Engineer: A tryptophan on a target helix stands out at this site, surrounded by side chains from both helices of a 63-residue minibinder. The target is a nucleotidyltransferase domain-containing protein from Gammaproteobacteria.

The target sequence: MNIINQCISFAQNDPDIAVLWLYGSQAKGTASAHSDYDFAIAFSVFKKDPWQQRLRPELLAEKWAEQLGVPSQKISIVDINQIPLPLAFSIISSGKVVLSKNTMRLIKEEQRISSMWEIDYQYHRRHYG

The starting binder: HLSKKERMLITLNSMFVDTTADFIRKLEHPEDAGGLTPAELTEKFPVREASYLEMKATLEAIR

Predicted structure:
């Protein structure tokens, strides 16, 4: 069973995960045998403990890597709400939604990121021509 | 070159230093404590420290 399908299964069975994206070389079809698996997640709930909120994507990646029997660096997970806007826009534009358990949340994240990107583009165009 | 474990530990420790500094500032400046008394602040910090220590132990157990 390939790693992507196993990770989709992990996400399907994890109530804390609302949406899963695949991005990077695996999503672009340019991956080699040595390429990492880059995922982004919309988590279902906010964590009030600041270190839990900040570190849960990294901890989840360690858990998935252990379940898969692969080196820790093979799996990368980011929280769609905690990454810089350029990366977030790249994920929704060039990445793939591989699981959506909450389509309303998916639509809201796409709208938020697109709107923020349009504001940044309008500011940039106004200042540079 | 830092491992994933080392980066997570550095992040955690930086956040705890910031949390500790904020706690001390609120004890020294009660007007900035959002209505919390020094006694309430003193009760809240051990809970925060316990959560930090639990997370630190979790990260240290990663291979």
């Amino acid at each position: 069973m390939n790693i992507i399908n196993q990770c989709i299964s992990f996400a399907q069975n994890d109530p804390d995960i609302a949406v899963l994206w695949l991005y990077g070389s695996q999503a672009k079809g340019t991956a080699s045998a040595h390429s990492d698996y880059d995922f982004a997640i919309a988590f279902s709930v906010f964590k009030k403990d600041p270190w839990q909120q900040r570190l849960r994507p990294e901890l989840l990646a360690e858990k998935w890597a252990e379940q898969l029997g692969v080196p820790s660096q093979k799996i990368s997970i980011v929280d769609i709400n905690q990454i810089p806007l350029p990366l977030a826009f790249s994920i929704i534009s060039s990445g793939k939604v591989v699981l959506s358990k909450n389509t309303m949340r998916l639509i809201k994240e796409e709208q938020r990121i697109s709107s923020m990107w349009e504001i940044d583009y309008q500011y940039h165009r106004r200042h540079y021509g | 070159h830092l491992s994933k474990k080392e980066r997570m530990l550095i992040t955690l420790n930086s956040m705890f230093v910031d949390t500790t500094a904020d706690f001390i500032r609120k004890l020294e400046h009660p007007e900035d404590a959002g209505g919390l008394t020094p006694a309430e602040l003193t009760e809240k910090f051990p809970v925060r420290e316990a959560s930090y220590l639990e997370m630190k132990a979790t990260l240290e157990a990663i291979r």

Analyst: That residue is the target's W51. The structures and binding outcomes here are all predictions, with no affinity measurements behind them. Each trial edits the parent, meaning the best design so far, and is compared with it.

Engineer: Trial 1 pairs L12I with I62T. The binder's L12, in helix 1, rests against target W51 and L55, and its I62, in the end loop, meets target E62. What happens?

Analyst: Predicted affinity is far lower, and no reliable bound arrangement emerges. Isoleucine branches nearer the backbone than leucine and may fit poorly beside W51, but either edit could be responsible.

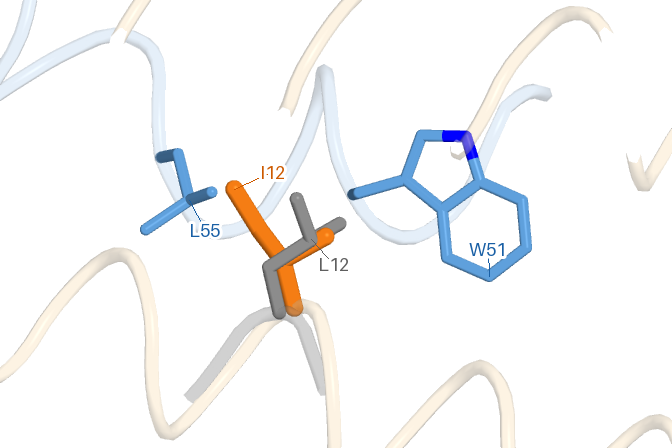
L12I is overlaid on the parent's pose near target W51 and L55, with the old side chain gray, the new one orange and target residues blue. Only one of the repeated predictions is pictured each time, with dashes for its possible hydrogen bonds; the description keeps to bonds found in a majority of the models.

Engineer: Trial 2 makes M8Y and M15W in helix 1. M8 lies against target L55 and E58, and M15 against target P50, W51 and R54. How do the rings fare?

Analyst: Together they are predicted to diminish binding greatly, and the binder cannot be placed with confidence. Rigid rings may not fit where flexible methionines do, though their separate effects are unknown.

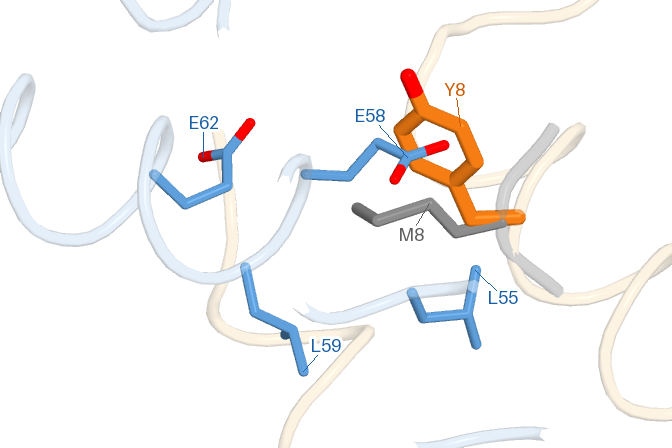
M8Y is overlaid on the parent's pose beside target L55, E58, L59 and E62.

Engineer: Trial 3 is T11A, at a helix 1 threonine touching target R54 and L55. What is the result?

Analyst: It is expected to hurt badly, leaving no dependable model of the complex. Alanine lacks threonine's hydroxyl and extra methyl, so it probably leaves a gap against those target residues.

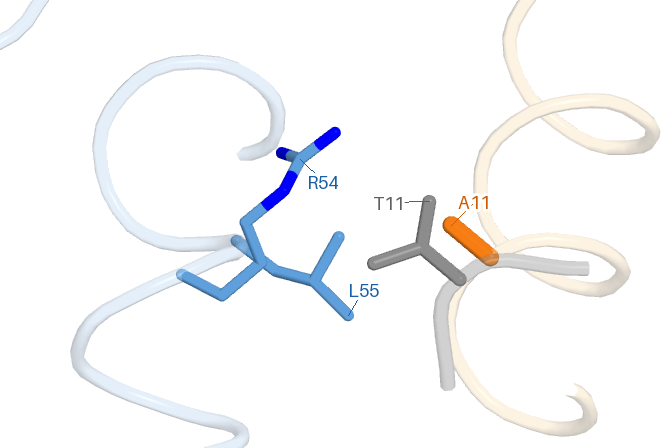
T11A is shown with target R54 and L55.

Engineer: Trial 4 is M8A, shortening the binder side chain that meets target L55 and E58. What follows?

Analyst: Predicted affinity is much lower. The binder's placement becomes uncertain, plausibly because a lone methyl cannot reach the surface that methionine covers.

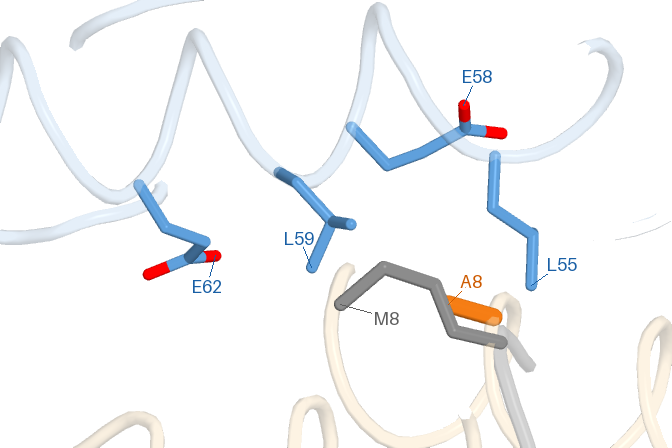
M8A appears beside target L55, E58, L59 and E62.

Engineer: Trial 5 combines M8Y with S51V. The binder's M8 contacts target L55 and E58, while its S51, in helix 2, hydrogen-bonds to target D49 and W51. How does this pair do?

Analyst: It is predicted to diminish binding sharply, with no trustworthy pose to inspect. Valine cannot make serine's side-chain hydrogen bonds and takes more room, but its effect cannot be separated from the tyrosine's.

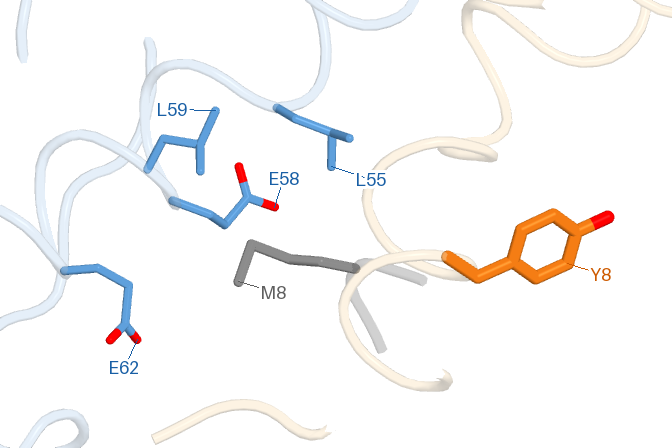
M8Y is laid onto the parent's pose with target L55, E58, L59 and E62.

Engineer: Trial 6 is M8I, a different hydrophobic side chain facing target L55 and E58. What does it do?

Analyst: It is expected to hurt greatly, and the bound arrangement is unresolved. Hydrophobicity alone seems insufficient, so methionine's length and unbranched shape may matter. The starting design is still the parent.

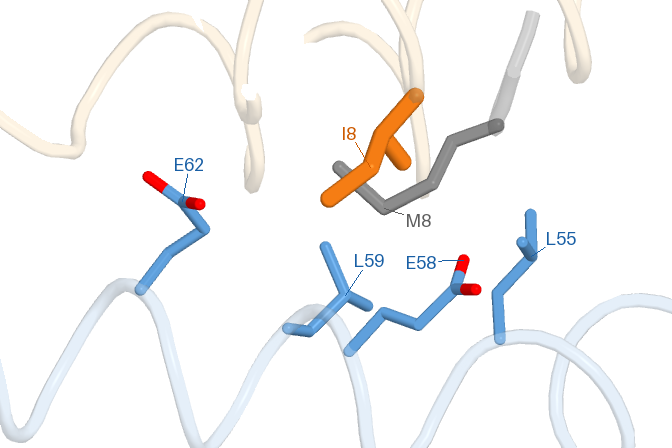
M8I is shown near target L55, E58, L59 and E62.

Engineer: Trial 7 is S51G, removing the binder side chain at the position hydrogen-bonded to target D49 and W51. What is predicted?

Analyst: Predicted affinity is higher, and S51G is carried forward. The glycine only grazes those residues, while the backbone of binder R48 gains a hydrogen bond to W51. Glycine usually costs helix stability, but here it may let the tryptophan settle against the binder's backbone.

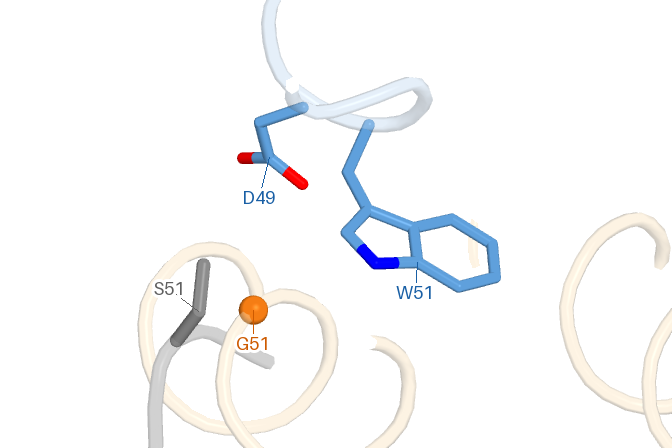
S51G is shown with target D49 and W51.

Engineer: Trial 8 is R48L, at the helix 2 residue whose backbone now bonds to target W51. How does it compare?

Analyst: It is predicted to boost binding, so the parent now carries S51G and R48L. L48 keeps the backbone bond and adds contact with target P50. A compact hydrophobic side chain probably suits the proline's nonpolar ring better than a long, charged one.

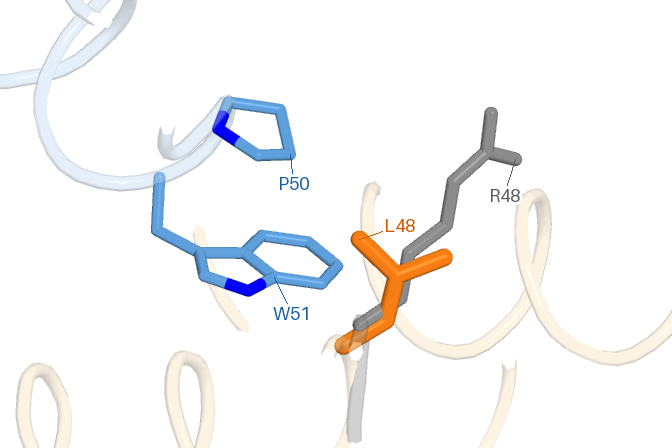
R48L appears beside target P50 and W51.

Engineer: Trial 9 is M8Y alone. In this parent, M8 touches target L55, E58 and E62. What happens?

Analyst: Predicted affinity is lower. Y8 lies against E58 and E62 and hydrogen-bonds to E62, but leaves L55. Binder K4 and I62 gain contacts with target Q73 and E62 respectively, while binder L59 parts from target L59. The gains apparently do not repay the lost packing against the leucines.

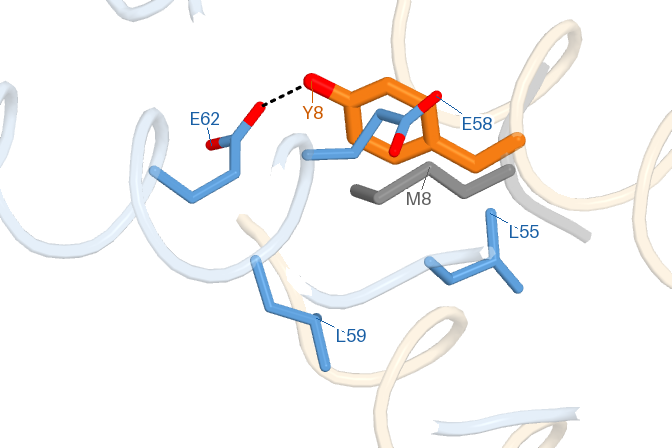
M8Y is shown among target L55, E58, L59 and E62.

Engineer: Trial 10 is T58K, at a helix 2 residue that only brushes target L59. What does the charge do?

Analyst: Predicted affinity is about the same, and the parent keeps threonine. Lysine is just as marginal a contact, which suggests this position lies at the edge of the interface.

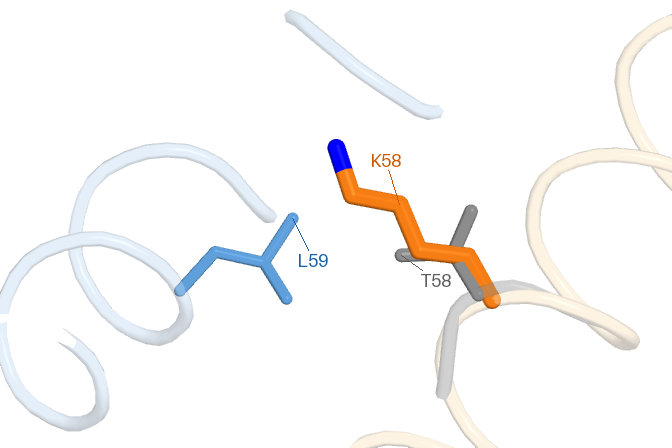
T58K is shown near target L59.

Engineer: Trial 11 is Y52F, removing the hydroxyl from a helix 2 ring that rests on target W51. How does it fare?

Analyst: Binding is expected to stay roughly level, and the edit is not kept. Phenylalanine still meets W51, so the ring probably supplies the contact with little help from the hydroxyl.

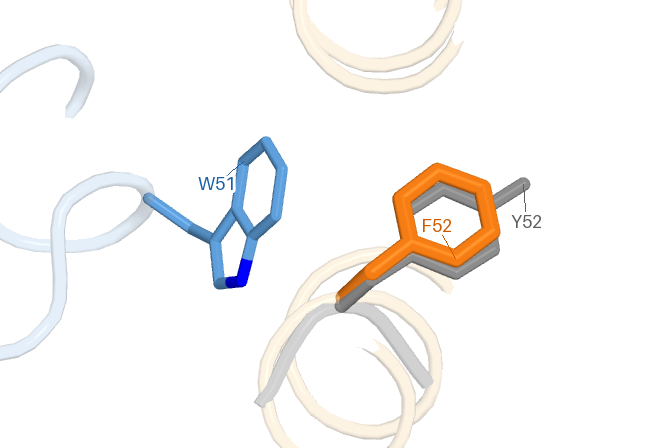
Y52F appears next to target W51.

Engineer: Trial 12 is L48F. The binder's L48 sits against target P50 and bonds through its backbone to target W51. What is the outcome?

Analyst: The edit is predicted to diminish binding greatly. F48 retains the backbone bond but leans on W51 instead of P50. Binder M15 picks up P50, while binder T19 loses W51. The larger ring may disturb how the helices enclose the tryptophan, though these shifts hardly explain so large a drop.

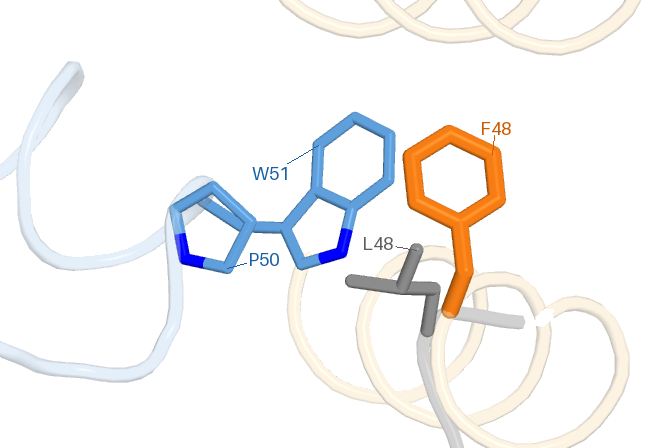
L48F is shown with target P50 and W51.

Engineer: Trial 13 is K4D. Early in helix 1, K4 touches target S72 and hydrogen-bonds to the backbone of target S72 and I75. What does reversing the charge do?

Analyst: Predicted affinity is far lower. D4 touches and hydrogen-bonds to S72, but lysine's backbone bonds are gone, and the new negative charge sits close to target E62. Binder M8 gains contact with target L59. Repulsion and the lost bonds are the likely causes, since a carboxylate cannot donate hydrogen bonds to backbone carbonyls.

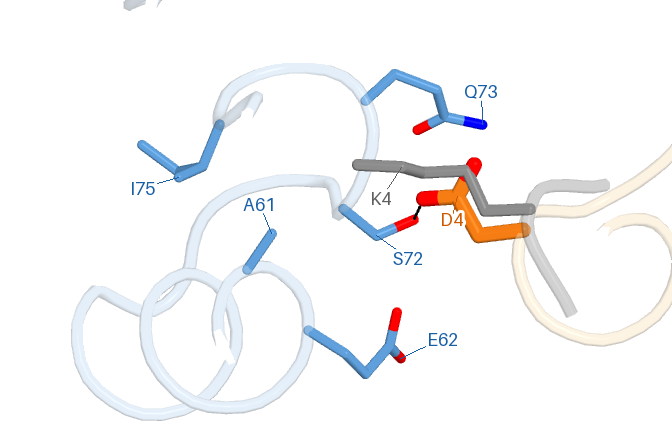
K4D is shown among target A61, E62, S72, Q73 and I75.

Engineer: Trial 14 makes M8E and L12H. The binder's M8 covers target L55, E58 and E62, and its L12 meets target W51 and L55. How do they do?

Analyst: The pair is expected to hurt severely, and no credible complex emerges. Glutamate would face acidic neighbours, and histidine would bring polarity to a hydrophobic patch. Either or both could account for the loss.

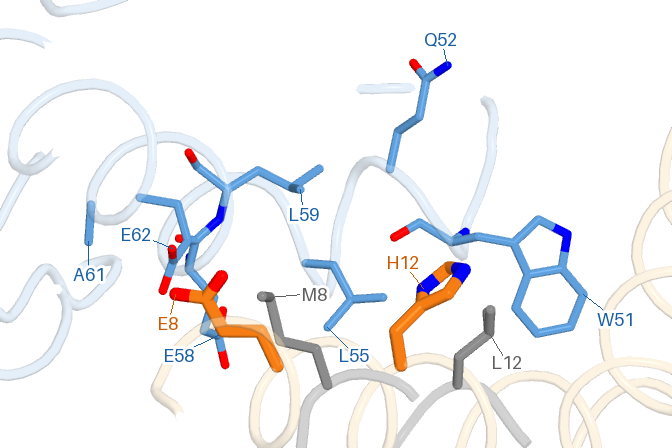
M8E and L12H are overlaid on the parent's pose with target W51, Q52, L55, E58, L59, A61 and E62.

Engineer: Trial 15 makes L48V and M55A in helix 2. L48 contacts target P50 and bonds to W51, while M55 spans target W51, Q52, L55 and L59. What follows?

Analyst: Predicted affinity is much lower, with the binder's position left in doubt. Both side chains shrink, which probably leaves hollows at the interface, but neither edit is isolated.

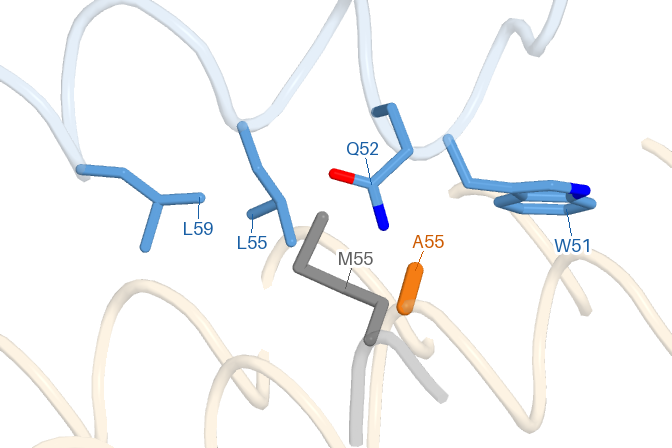
M55A is shown with target W51, Q52, L55 and L59.

Engineer: Trial 16 is F16M, replacing a helix 1 ring that lies against target W51. What is predicted?

Analyst: Little change in predicted affinity, so F16 stays. Methionine also reaches W51, suggesting that this position can manage without an aromatic ring.

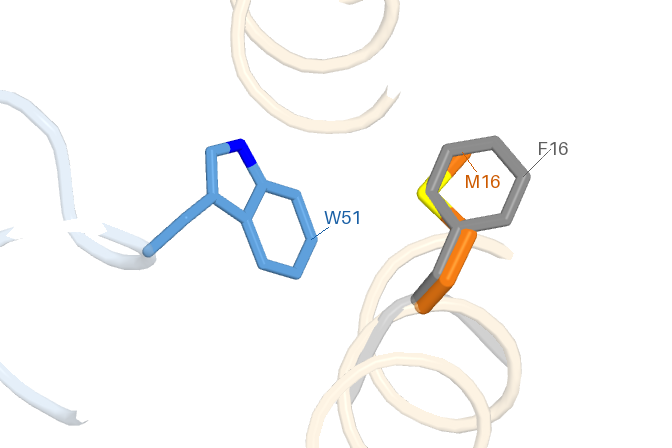
F16M appears beside target W51.

Engineer: Trial 17 is L48Y, again at the binder leucine that touches target P50 and bonds to W51. How does tyrosine do?

Analyst: It is expected to hurt. Y48 keeps the backbone bond but trades P50 for packing against W51. Binder T19 loses W51, and binder L59 loses target L59. Both aromatic edits abandon the proline, so leucine's size and shape seem the better match.

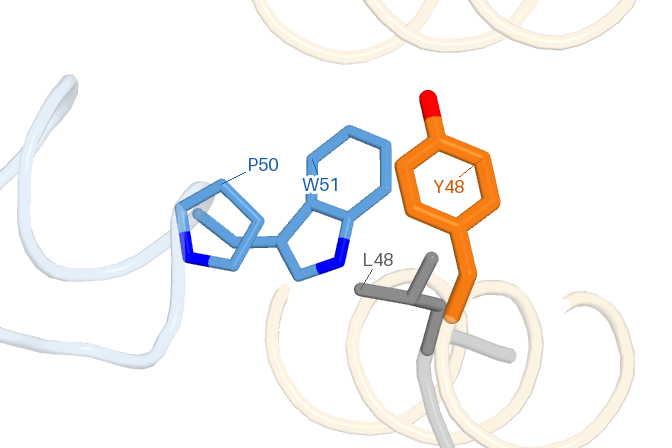
L48Y is shown with target P50 and W51.

Engineer: Trial 18 pairs K4R with T20V in helix 1. K4 touches target S72 and bonds to the backbone of S72 and I75, while T20 has no consistent target contact. What happens?

Analyst: The pair is predicted to boost binding, and both edits are kept. R4 preserves the backbone bonds, adds a hydrogen bond to S72, forms a salt bridge with target E62 and lies along target E58, A61 and E62. Binder I62 gains contact with E62 as binder M8 loses it, and V20 still has no regular partner on the target. Arginine's longer reach and broad charged tip are the likelier explanation, but a contribution from T20V cannot be excluded.

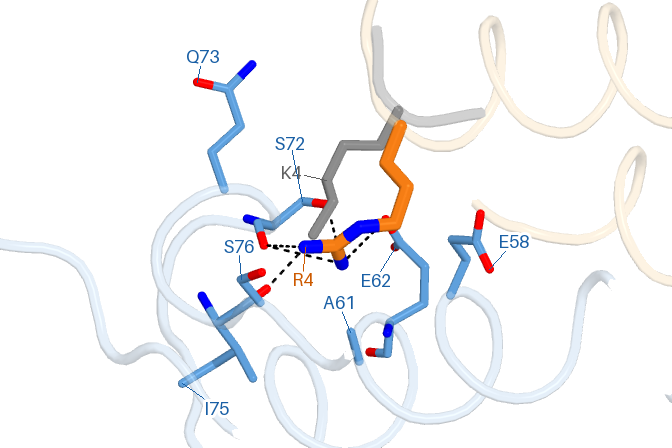
K4R is shown among target E58, A61, E62, S72, Q73, I75 and S76.

Engineer: Which design is best overall?

Analyst: The one carrying K4R, T20V, R48L and S51G. Its predicted affinity is far higher than the starting design's, and its interface is modelled with confidence.

Its sequence: HLSRKERMLITLNSMFVDTVADFIRKLEHPEDAGGLTPAELTEKFPVLEAGYLEMKATLEAIR

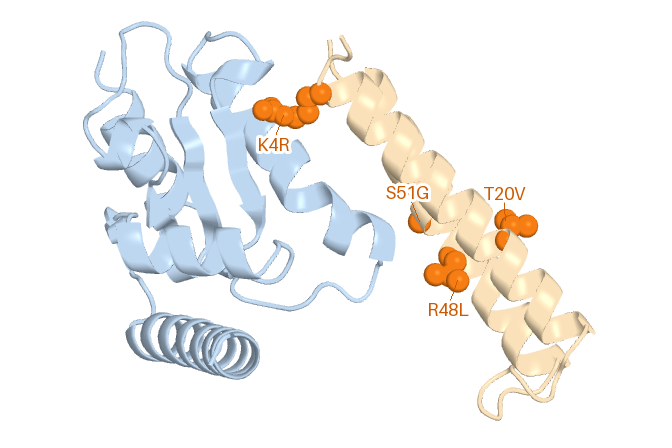
The whole final complex shows the target in pale blue and the binder in pale orange, with side chains that differ from the start as orange spheres.

Engineer: So what does this target want from a binder?

Analyst: The predictions favor a largely hydrophobic enclosure for target W51, built from binder L12, M15, F16, T19, Y52 and M55. Methionine at 16 or phenylalanine at 52 does about as well. They also favor glycine at binder position 51, which seems to let the tryptophan bond to the backbone at 48, and leucine at 48 to cover target P50.

Along the target helix, binder M8, T11, L12 and M55 surround target L55, while binder L59 and I62 extend the contact to target L59 and E62. Flexible methionine is preferred over every replacement tried at position 8. At position 4, the predictions favor a long, positive hydrogen-bond donor for the backbone of target S72 and I75, with arginine also pairing with E62.

They argue against aspartate at binder position 4, alanine at 8 or 11, isoleucine or tyrosine at 8, and phenylalanine or tyrosine at 48. Changes at 12, 15, 55 and 62 also call for caution, although their predicted losses come only from paired edits.